# Fitting a nanobody to a helix and loop of an Lrp family regulator

How does a binder grip a surface that is partly oily and partly charged? The site in question lay on an Lrp family DNA-binding transcriptional regulator from Micromonospora krabiensis. It set alanines and a phenylalanine beside a histidine and an arginine on a helix, with a loop nearby. Covering such a surface means taking water away from polar groups, which then need something in return.

Target sequence: MRWRRRRPRYRACLRRVRRLEAEGVITGYTAVVNPAKLGRGFEVLLHVDLAPMAFTAVEAFAHRIAAMDEVVELRRMFGIPDYLIRVQIADMDAYERWLTTQLLGAPAIARADSRMTMKLIKPAR

Starting nanobody: EVQLVESGGGLVQAGGSLRLSCVASGIDIEDNYLAWYRQPPGNERDWVATILKPHAAYADSVKGRFTVSRDNAKNTLYLQMNSLEPEDTATYYCWDENNGIWGQGTLVTVSS

Modelled complex:
Amino acid sequence: MRWRRRRPRYRACLRRVRRLEAEGVITGYTAVVNPAKLGRGFEVLLHVDLAPMAFTAVEAFAHRIAAMDEVVELRRMFGIPDYLIRVQIADMDAYERWLTTQLLGAPAIARADSRMTMKLIKPAR
Amino acid sequence: EVQLVESGGGLVQAGGSLRLSCVASGIDIEDNYLAWYRQPPGNERDWVATILKPHAAYADSVKGRFTVSRDNAKNTLYLQMNSLEPEDTATYYCWDENNGIWGQGTLVTVSS
């Protein structure tokens, strides 16, 4: 009815993984997804310079941008630009509509400079 | 003059529901970037939800429980809050990004 259990190698691996998690070496897990298979194969690195304005308005702008599914990375930068926004979206027409409806009316923006990825040679891990 | 007036707050038991309203004047809410924030007691204001075009976006802590909507005819932004938890206790504010204007807030208290 009961078999004597061998120590399976998968239990030793699980203990190692749990140790790494407890130590904070592993902070999470995620799938690496091909954006083109999701219909988001068009990438823009959008550079934004802020208009002079109240700090609260700048924070609200950042929260709104960070909430968008098309925005896969948002960084507040020292130096130029003030924000770096990585956008993944279907195509150029979709990007133009997104930019026009979601950004170009925002009072926080002094300048927006769209830089399309010519070729992705080494993706972030 | 642009004004935002929140209402609908109150005391509710955990698991309950409330709908907050933000009535705008001096703007058309259809044209502006509007959001909900909340300030828990003794803490800073936290983002809750934003109307985006064509959808809405939510903080992870409220996703699936809260729904933002608007009624352009009444010039009103709504926040439907379901499955409320004690951690949702806060003063809730409406925010207009285009004008940099906050409402006065409406207090929501969720008791266990």
């Amino acid at each position: 009815m009961r078999w004597r259990r061998r120590r399976p190698r998968y239990r030793a691996c699980l203990r190692r993984v749990r140790r790494l998690e407890a130590e904070g070496v592993i902070t999470g897990y995620t799938a690496v997804v091909n954006p083109a298979k999701l219909g988001r194969g068009f990438e823009v690195l959008l550079h934004v310079d802020l208009a002079p304005m109240a700090f609260t308005a700048v924070e609200a702008f950042a929260h709104r941008i960070a909430a968008m599914d098309e925005v896969v990375e948002l960084r507040r930068m020292f130096g130029i630009p003030d924000y770096l926004i990585r956008v993944q979206i279907a195509d150029m027409d979709a990007y133009e509509r997104w930019l026009t409806t979601q950004l170009l009316g925002a009072p926080a923006i002094a300048r927006a400079d769209s830089r399309m990825t010519m070729k992705l040679i080494k993706p972030a891990r | 003059e642009v004004q935002l007036v929140e209402s609908g707050g109150g005391l509710v038991q955990a698991g309950g529901s409330l709908r907050l309203s933000c009535v705008a004047s001096g703007i058309d809410i259809e044209d502006n970037y509007l959001a909900w924030y909340r300030q828990p007691p003794g803490n800073e204001r936290d983002w809750v939800a934003t109307i985006l075009k064509p959808h809405a976006a939510y903080a992870d802590s409220v996703k699936g429980r809260f729904t933002v909507s608007r009624d352009n005819a009444k010039n009103t932004l709504y926040l439907q809050m379901n499955s409320l938890e004690p951690e949702d206790t806060a003063t809730y504010y409406c925010w207009d990004e285009n004008n940099g204007i906050w409402g006065q807030g409406t207090l929501v208290t969720v008791s266990s």

Structures and outcomes alike came from computation, with no assay behind them. Residues are numbered sequentially along each chain, not by an antibody scheme. We will compare each step with the reference, the best design up to that point, which at first was the starting nanobody.

## 1. Y33->F + E97->Y

Under the Y33->F + E97->Y variant, interaction with the target was predicted to be strongly disfavoured. In the reference, the binder's Y33, in CDR1, lay against target R64, Q102 and A106 and hydrogen-bonded to the backbone of T101. Its E97, in CDR3, touched target F61 and R64 and formed a salt bridge with that arginine.

The substitutions removed a hydroxyl from one position and a charge from the other, and the variant could not be placed reliably. Either loss could have been responsible.

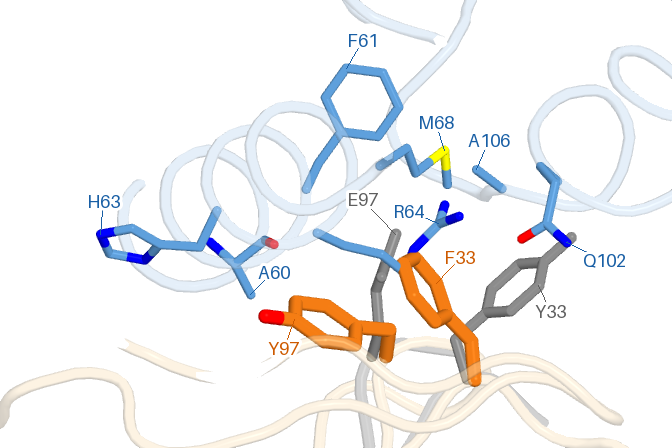
Y33->F + E97->Y is laid onto the earlier pose near target F61, R64 and Q102, with old side chains gray, new ones orange and target residues blue. The close-ups each come from a single predicted structure, whose polar contacts are dashed; the text goes by what most predictions agree on, which may be fewer bonds.

## 2. Y33->H

When introduced into this binder, Y33->H had essentially no effect on predicted binding. Histidine still met target R64 and Q102 and bonded to the T101 backbone, though it gave up A106. Nearby contacts shuffled, and the binder's K53 lost its backbone hydrogen bond with target Q102. A smaller polar ring apparently did much of tyrosine's job, but the reference stayed as it was.

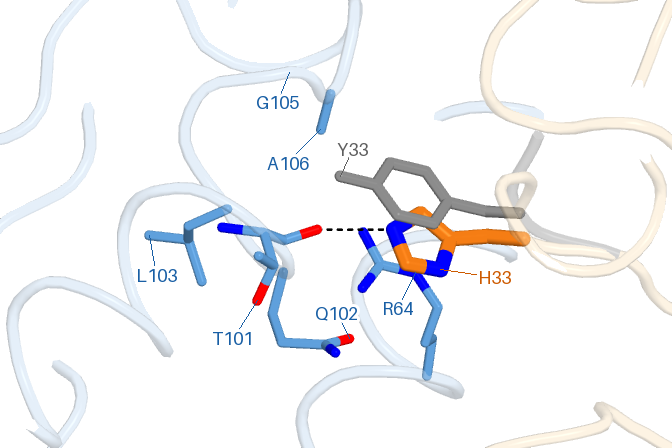
Y33->H is shown beside target R64, T101, Q102 and A106.

## 3. Y33->R + E97->W

When Y33->R + E97->W was modeled, the complex was greatly destabilized, and no trustworthy arrangement emerged. Consider target R64, which both original residues had touched: it stood to lose its acidic partner and acquire a positively charged neighbour. That was a plausible cause, although the substitutions were not separated.

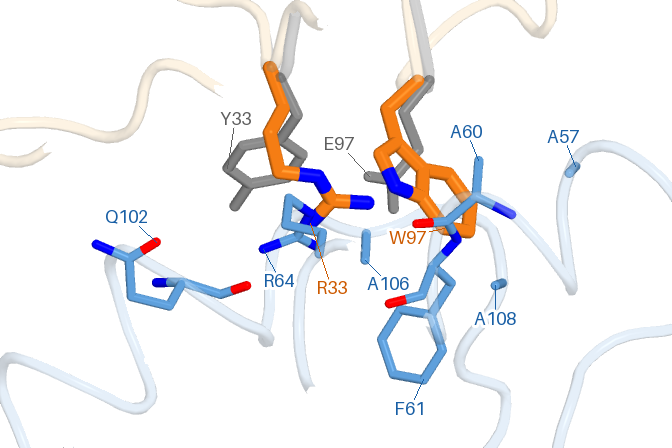
Y33->R + E97->W is overlaid on the earlier pose, with target F61, R64 and Q102.

## 4. Y33->M

The Y33->M change badly hurt predicted binding and left the binder's placement uncertain. Methionine is hydrophobic, but it offered neither a flat ring to lay against target R64 and Q102 nor a side-chain donor for the T101 backbone. Tyrosine and histidine had both, which suggested that oiliness alone was insufficient here.

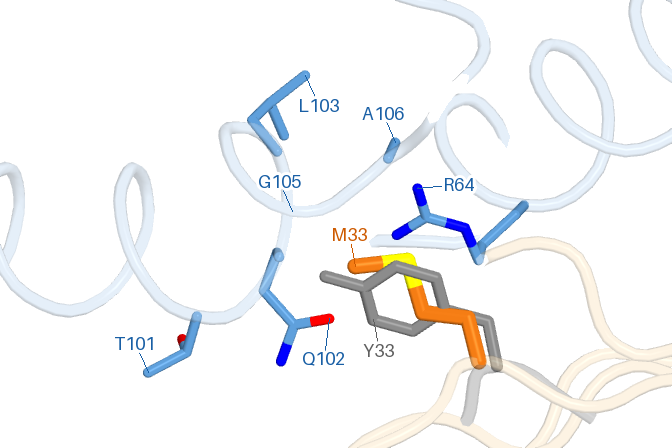
Y33->M appears among target R64, T101, Q102 and A106.

## 5. T50->F + A57->V

With T50->F + A57->V, predicted binding was probably much tighter than in the reference. Both positions lay in the binder's CDR2. Where T50 had reached only target R64, F50 spread across H63, R64 and A67, while the binder's V57 kept the contact that alanine had made with target A67.

Elsewhere, binder Y33 gained a hydrogen bond to the target's G105 backbone. The binder also gave things up: Y37's hydrogen bond to target H63, E97's packing against target R64 (the salt bridge survived), and W102's contact with target T56. Broader nonpolar coverage of the helix likely outweighed these losses, though neither substitution was tested alone. Both were carried forward as the new reference.

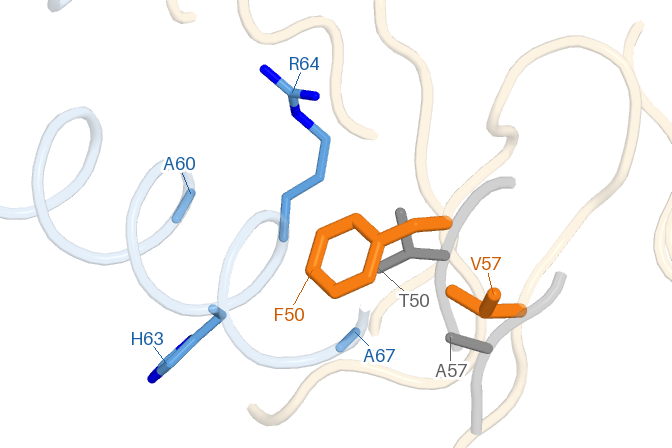
T50->F + A57->V is shown against target A60, H63, R64 and A67.

## 6. F50->A + K53->R

In silico, the F50->A + K53->R variant's affinity declined sharply relative to the reference. Alanine removed the ring that had covered target H63, R64 and A67, and arginine replaced a CDR2 lysine that shared a backbone hydrogen bond with target Q102. The missing ring was a natural suspect, but with paired substitutions and no dependable structure, blame could not be assigned.

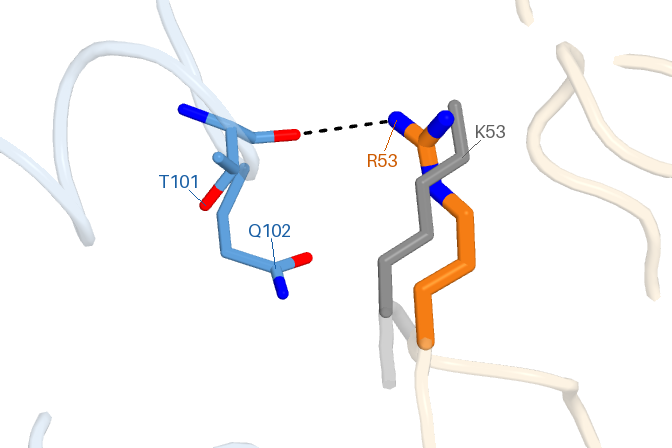
The K53->R substitution is shown beside target T101 and Q102.

## 7. E97->D

Under the E97->D variant, the computed interaction was heavily disfavoured. Glutamate had rested against target F61 while pairing with R64; with aspartate, no convincing complex was found. Notice that the charge was unchanged and the side chain was just one methylene shorter. Reach therefore seemed to matter, perhaps to bring the carboxylate close enough to the arginine.

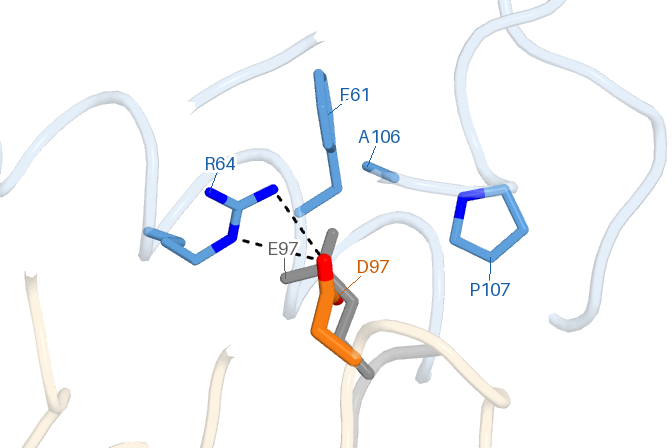
E97->D appears with target F61, R64, A106 and P107.

## 8. K53->H

Introducing K53->H left predicted binding about where it was. Histidine preserved the backbone hydrogen bond with target Q102, and the other contacts held. That made sense for an interaction that probably depended little on the side chain. The reference kept its lysine.

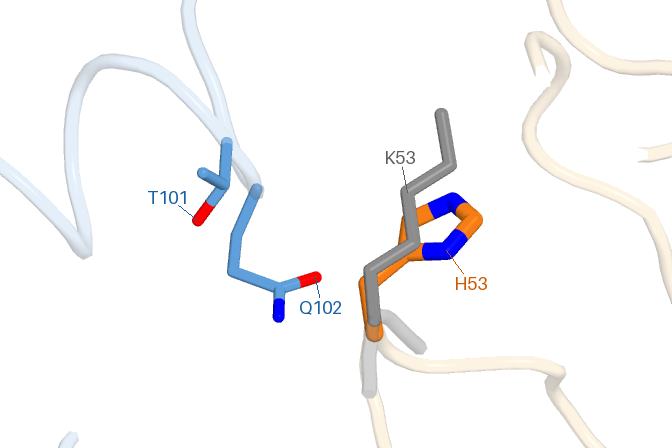
K53->H is drawn next to target T101 and Q102.

## 9. Y33->W + W95->Y

When Y33->W + W95->Y was modeled, the complex was severely destabilized. The binder's Y33 had nestled among target R64, T101, Q102, G105 and A106, while W95, in CDR3, had covered target A57 and A60. Small alanines leave room for a broad ring to lie close to a helix, and tyrosine may have filled that room poorly. With no reliable geometry, however, this step alone could not tell the two effects apart.

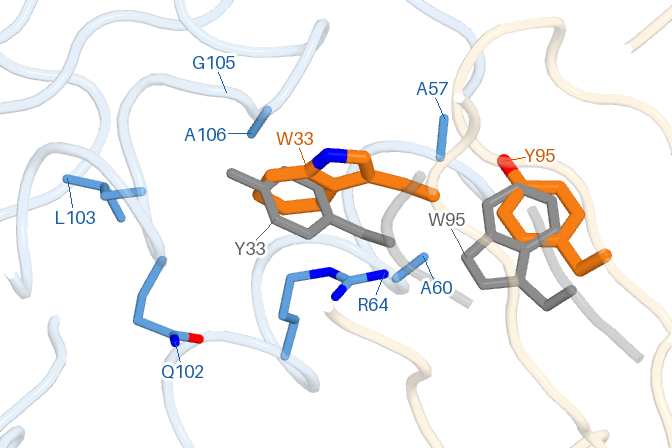
Y33->W + W95->Y is shown with target A57, A60, R64 and Q102.

## 10. E97->W + N98->E

The E97->W + N98->E change was very damaging to predicted binding, and the binder found no settled position. Tryptophan could not replace the salt bridge to target R64. The new glutamate came one place along CDR3, where N98 had only grazed target G105 and P107. An acid next door evidently did not rescue this combination.

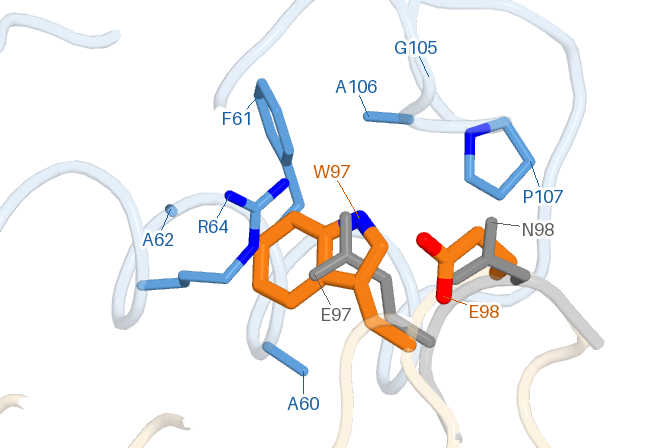
E97->W + N98->E is superimposed on the earlier pose near target F61, R64, G105 and P107.

## 11. Y33->S + L52->Y

With Y33->S + L52->Y, the modeled complex was probably far looser than the reference. Serine removed the ring between target R64 and the loop around G105. In CDR2, tyrosine replaced a leucine that had fitted against target R64, M68 and Q102. A gap at one position or crowding at the other could have explained it, but the structure was too uncertain to say.

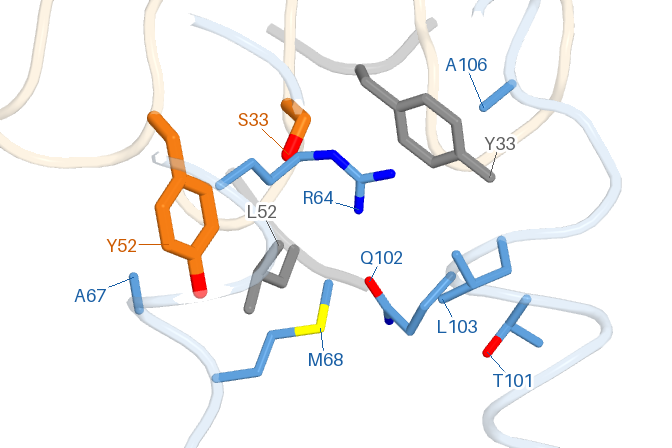
Y33->S + L52->Y appears among target R64, M68, Q102 and A106.

## 12. Y33->Q

In silico, the Y33->Q variant's affinity fell below that of the reference. Glutamine hydrogen-bonded to target Q102 and the T101 backbone, but it lost the bond to G105 and packed only against R64. Gains elsewhere, including binder Y37's contacts with target A60 and H63, did not compensate. Hydrogen bonds, it seemed, could not fully replace a ring's broad surface.

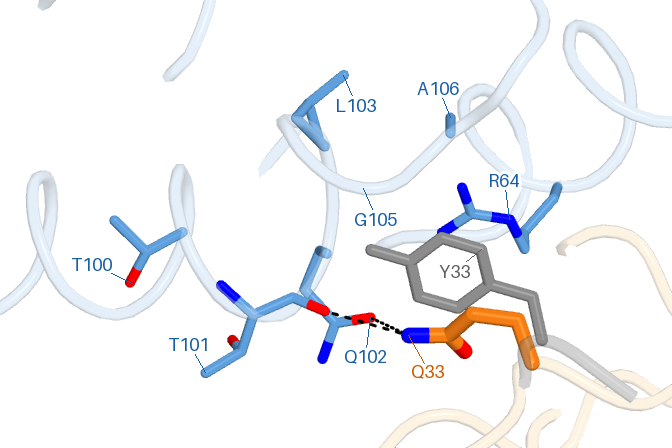
Y33->Q is shown near target R64, T101, Q102 and G105.

## 13. Y33->W + L52->R

When introduced together, Y33->W + L52->R greatly impaired predicted binding. The binder's W33 lay against target R64, Q102, L103, G105 and A106, without tyrosine's hydrogen bonds. Its R52 bonded to the target's T101 backbone but abandoned leucine's packing against R64, M68 and Q102.

Binder F50 also lost target A67, and binder K53 lost its bond with target Q102. A positive charge in a snug spot beside the target's arginine may have been costly, though this pair alone could not establish that.

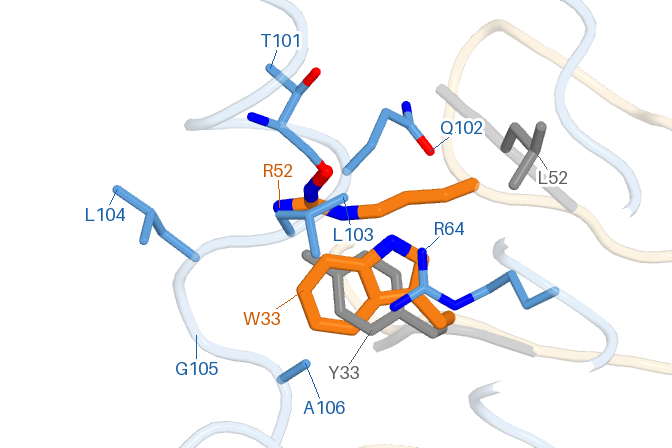
Y33->W + L52->R is drawn with target R64, T101, Q102 and G105.

## 14. E97->M

When E97->M was modeled, the complex was strongly destabilized, with no credible binding geometry. Methionine had roughly the length to reach target F61, as glutamate had, but no charge to offer R64. Length alone therefore appeared insufficient.

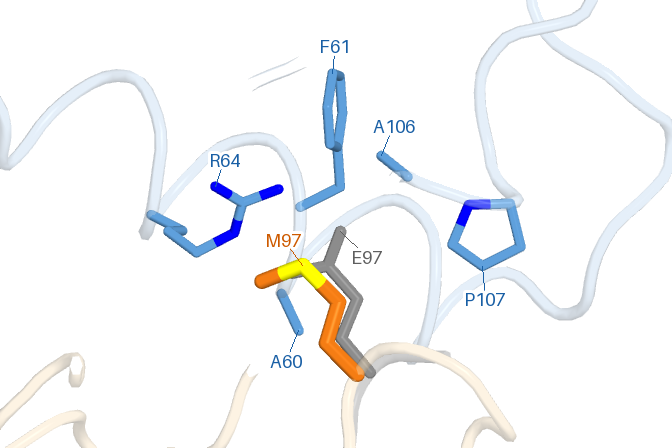
E97->M is placed on the earlier pose beside target A60, F61 and R64.

## 15. E97->N

The E97->N change hurt predicted binding severely, and its contacts could not be read with confidence. Asparagine was both shorter than glutamate and neutral. Taken with aspartate and methionine, it suggested that the site by target F61 and R64 required reach and negative charge together.

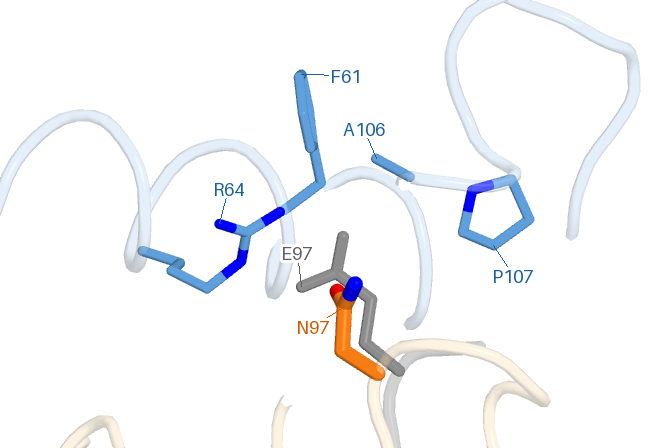
E97->N is overlaid on the earlier pose near target F61, R64 and P107.

## 16. Y33->W

With Y33->W, predicted binding was probably tighter than in the reference. Tryptophan gave up tyrosine's hydrogen bonds to the target's T101 and G105 backbone, yet stayed against R64, Q102, G105 and A106. Binder Y37 gained contact with target A60 and recovered its bond to H63, and binder E97 again packed against target R64. Glutamine had brought those same secondary gains, so the large aromatic face was the likelier advantage. This variant became the reference.

Now think back to steps 9 and 13. They differed from this design only by W95->Y and L52->R, respectively, so those substitutions accounted for the losses, at least alongside W33.

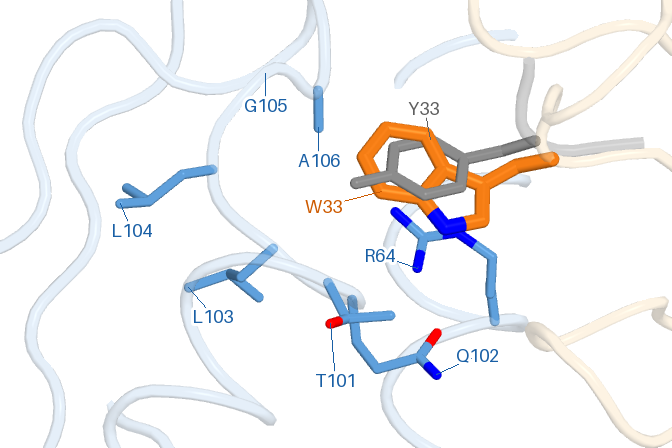
Y33->W is shown among target R64, Q102, G105 and A106.

## 17. N98->V

In silico, the N98->V variant's affinity declined relative to the reference. Both asparagine and valine merely brushed target P107, so the local contacts did not explain the decline. The binder's framework residue W102 did lose its hydrogen bond and packing with target T56, which hinted at an indirect effect through the shape of CDR3. Asparagine was retained.

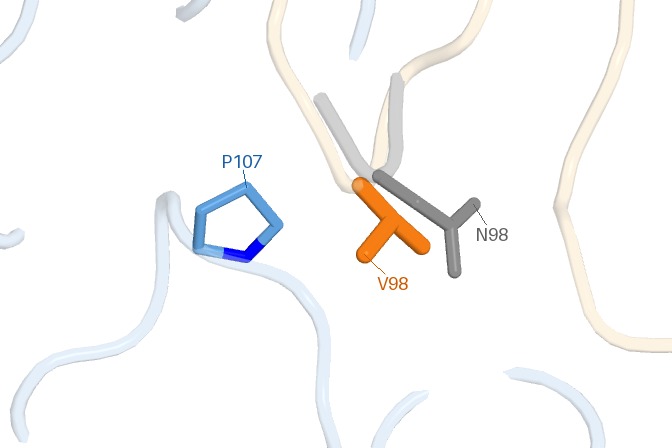
N98->V appears beside target P107.

## 18. W33->V + F50->S

Under the W33->V + F50->S variant, interaction was predicted to be strongly disfavoured. Valine kept only target R64 and A106, and serine only R64. The binder shifted, making new CDR2 contacts with target Q102 and R64, while its Y37 lost target A60 and H63 and its L52 lost target R64. The new contacts apparently could not make up for removing both aromatic surfaces.

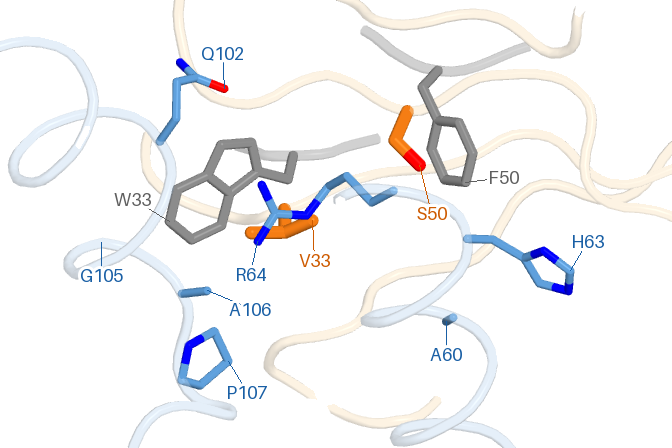
W33->V + F50->S is shown with target H63, R64, Q102 and A106.

## What this target wanted

The best design came from step 16. It carried Y33->W + T50->F + A57->V, had a confidently modeled interface, and was predicted to bind far better than the starting nanobody.

Final sequence: EVQLVESGGGLVQAGGSLRLSCVASGIDIEDNWLAWYRQPPGNERDWVAFILKPHAVYADSVKGRFTVSRDNAKNTLYLQMNSLEPEDTATYYCWDENNGIWGQGTLVTVSS

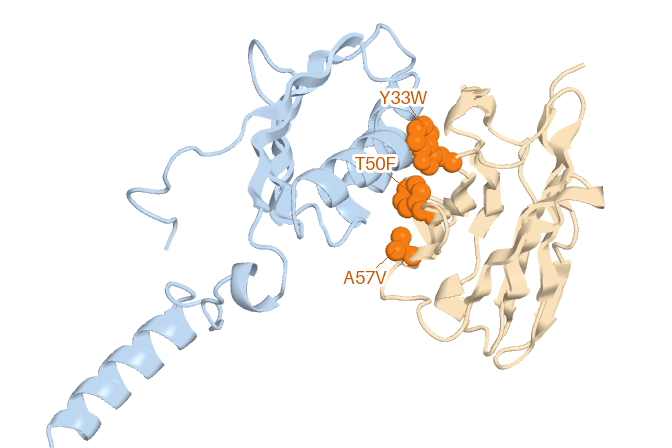
The whole final complex is shown with the target pale blue, the binder pale orange and the side chains that differ from the start as orange spheres.

So what should you take away? The predictions favoured surrounding target R64 with packing from binder positions 33, 50 and 52, and answering its charge with glutamate at 97. Position 33 did best with an aromatic ring: tryptophan led, and histidine had matched tyrosine. Phenylalanine at 50, introduced with valine at 57, covered the target helix, and leucine suited 52. The binder's W95 lay over target A57 and A60, with framework residues Y37, W47 and W102 completing the contact along the helix, while position 53 accepted lysine or histidine.

The predictions argued against shortening or neutralizing the binder's E97, and against arginine at 52, tyrosine at 95, valine at 98 and non-aromatic residues at 33. Overall, they favoured broad aromatic surfaces around the target's arginine, with an acid long enough to reach it.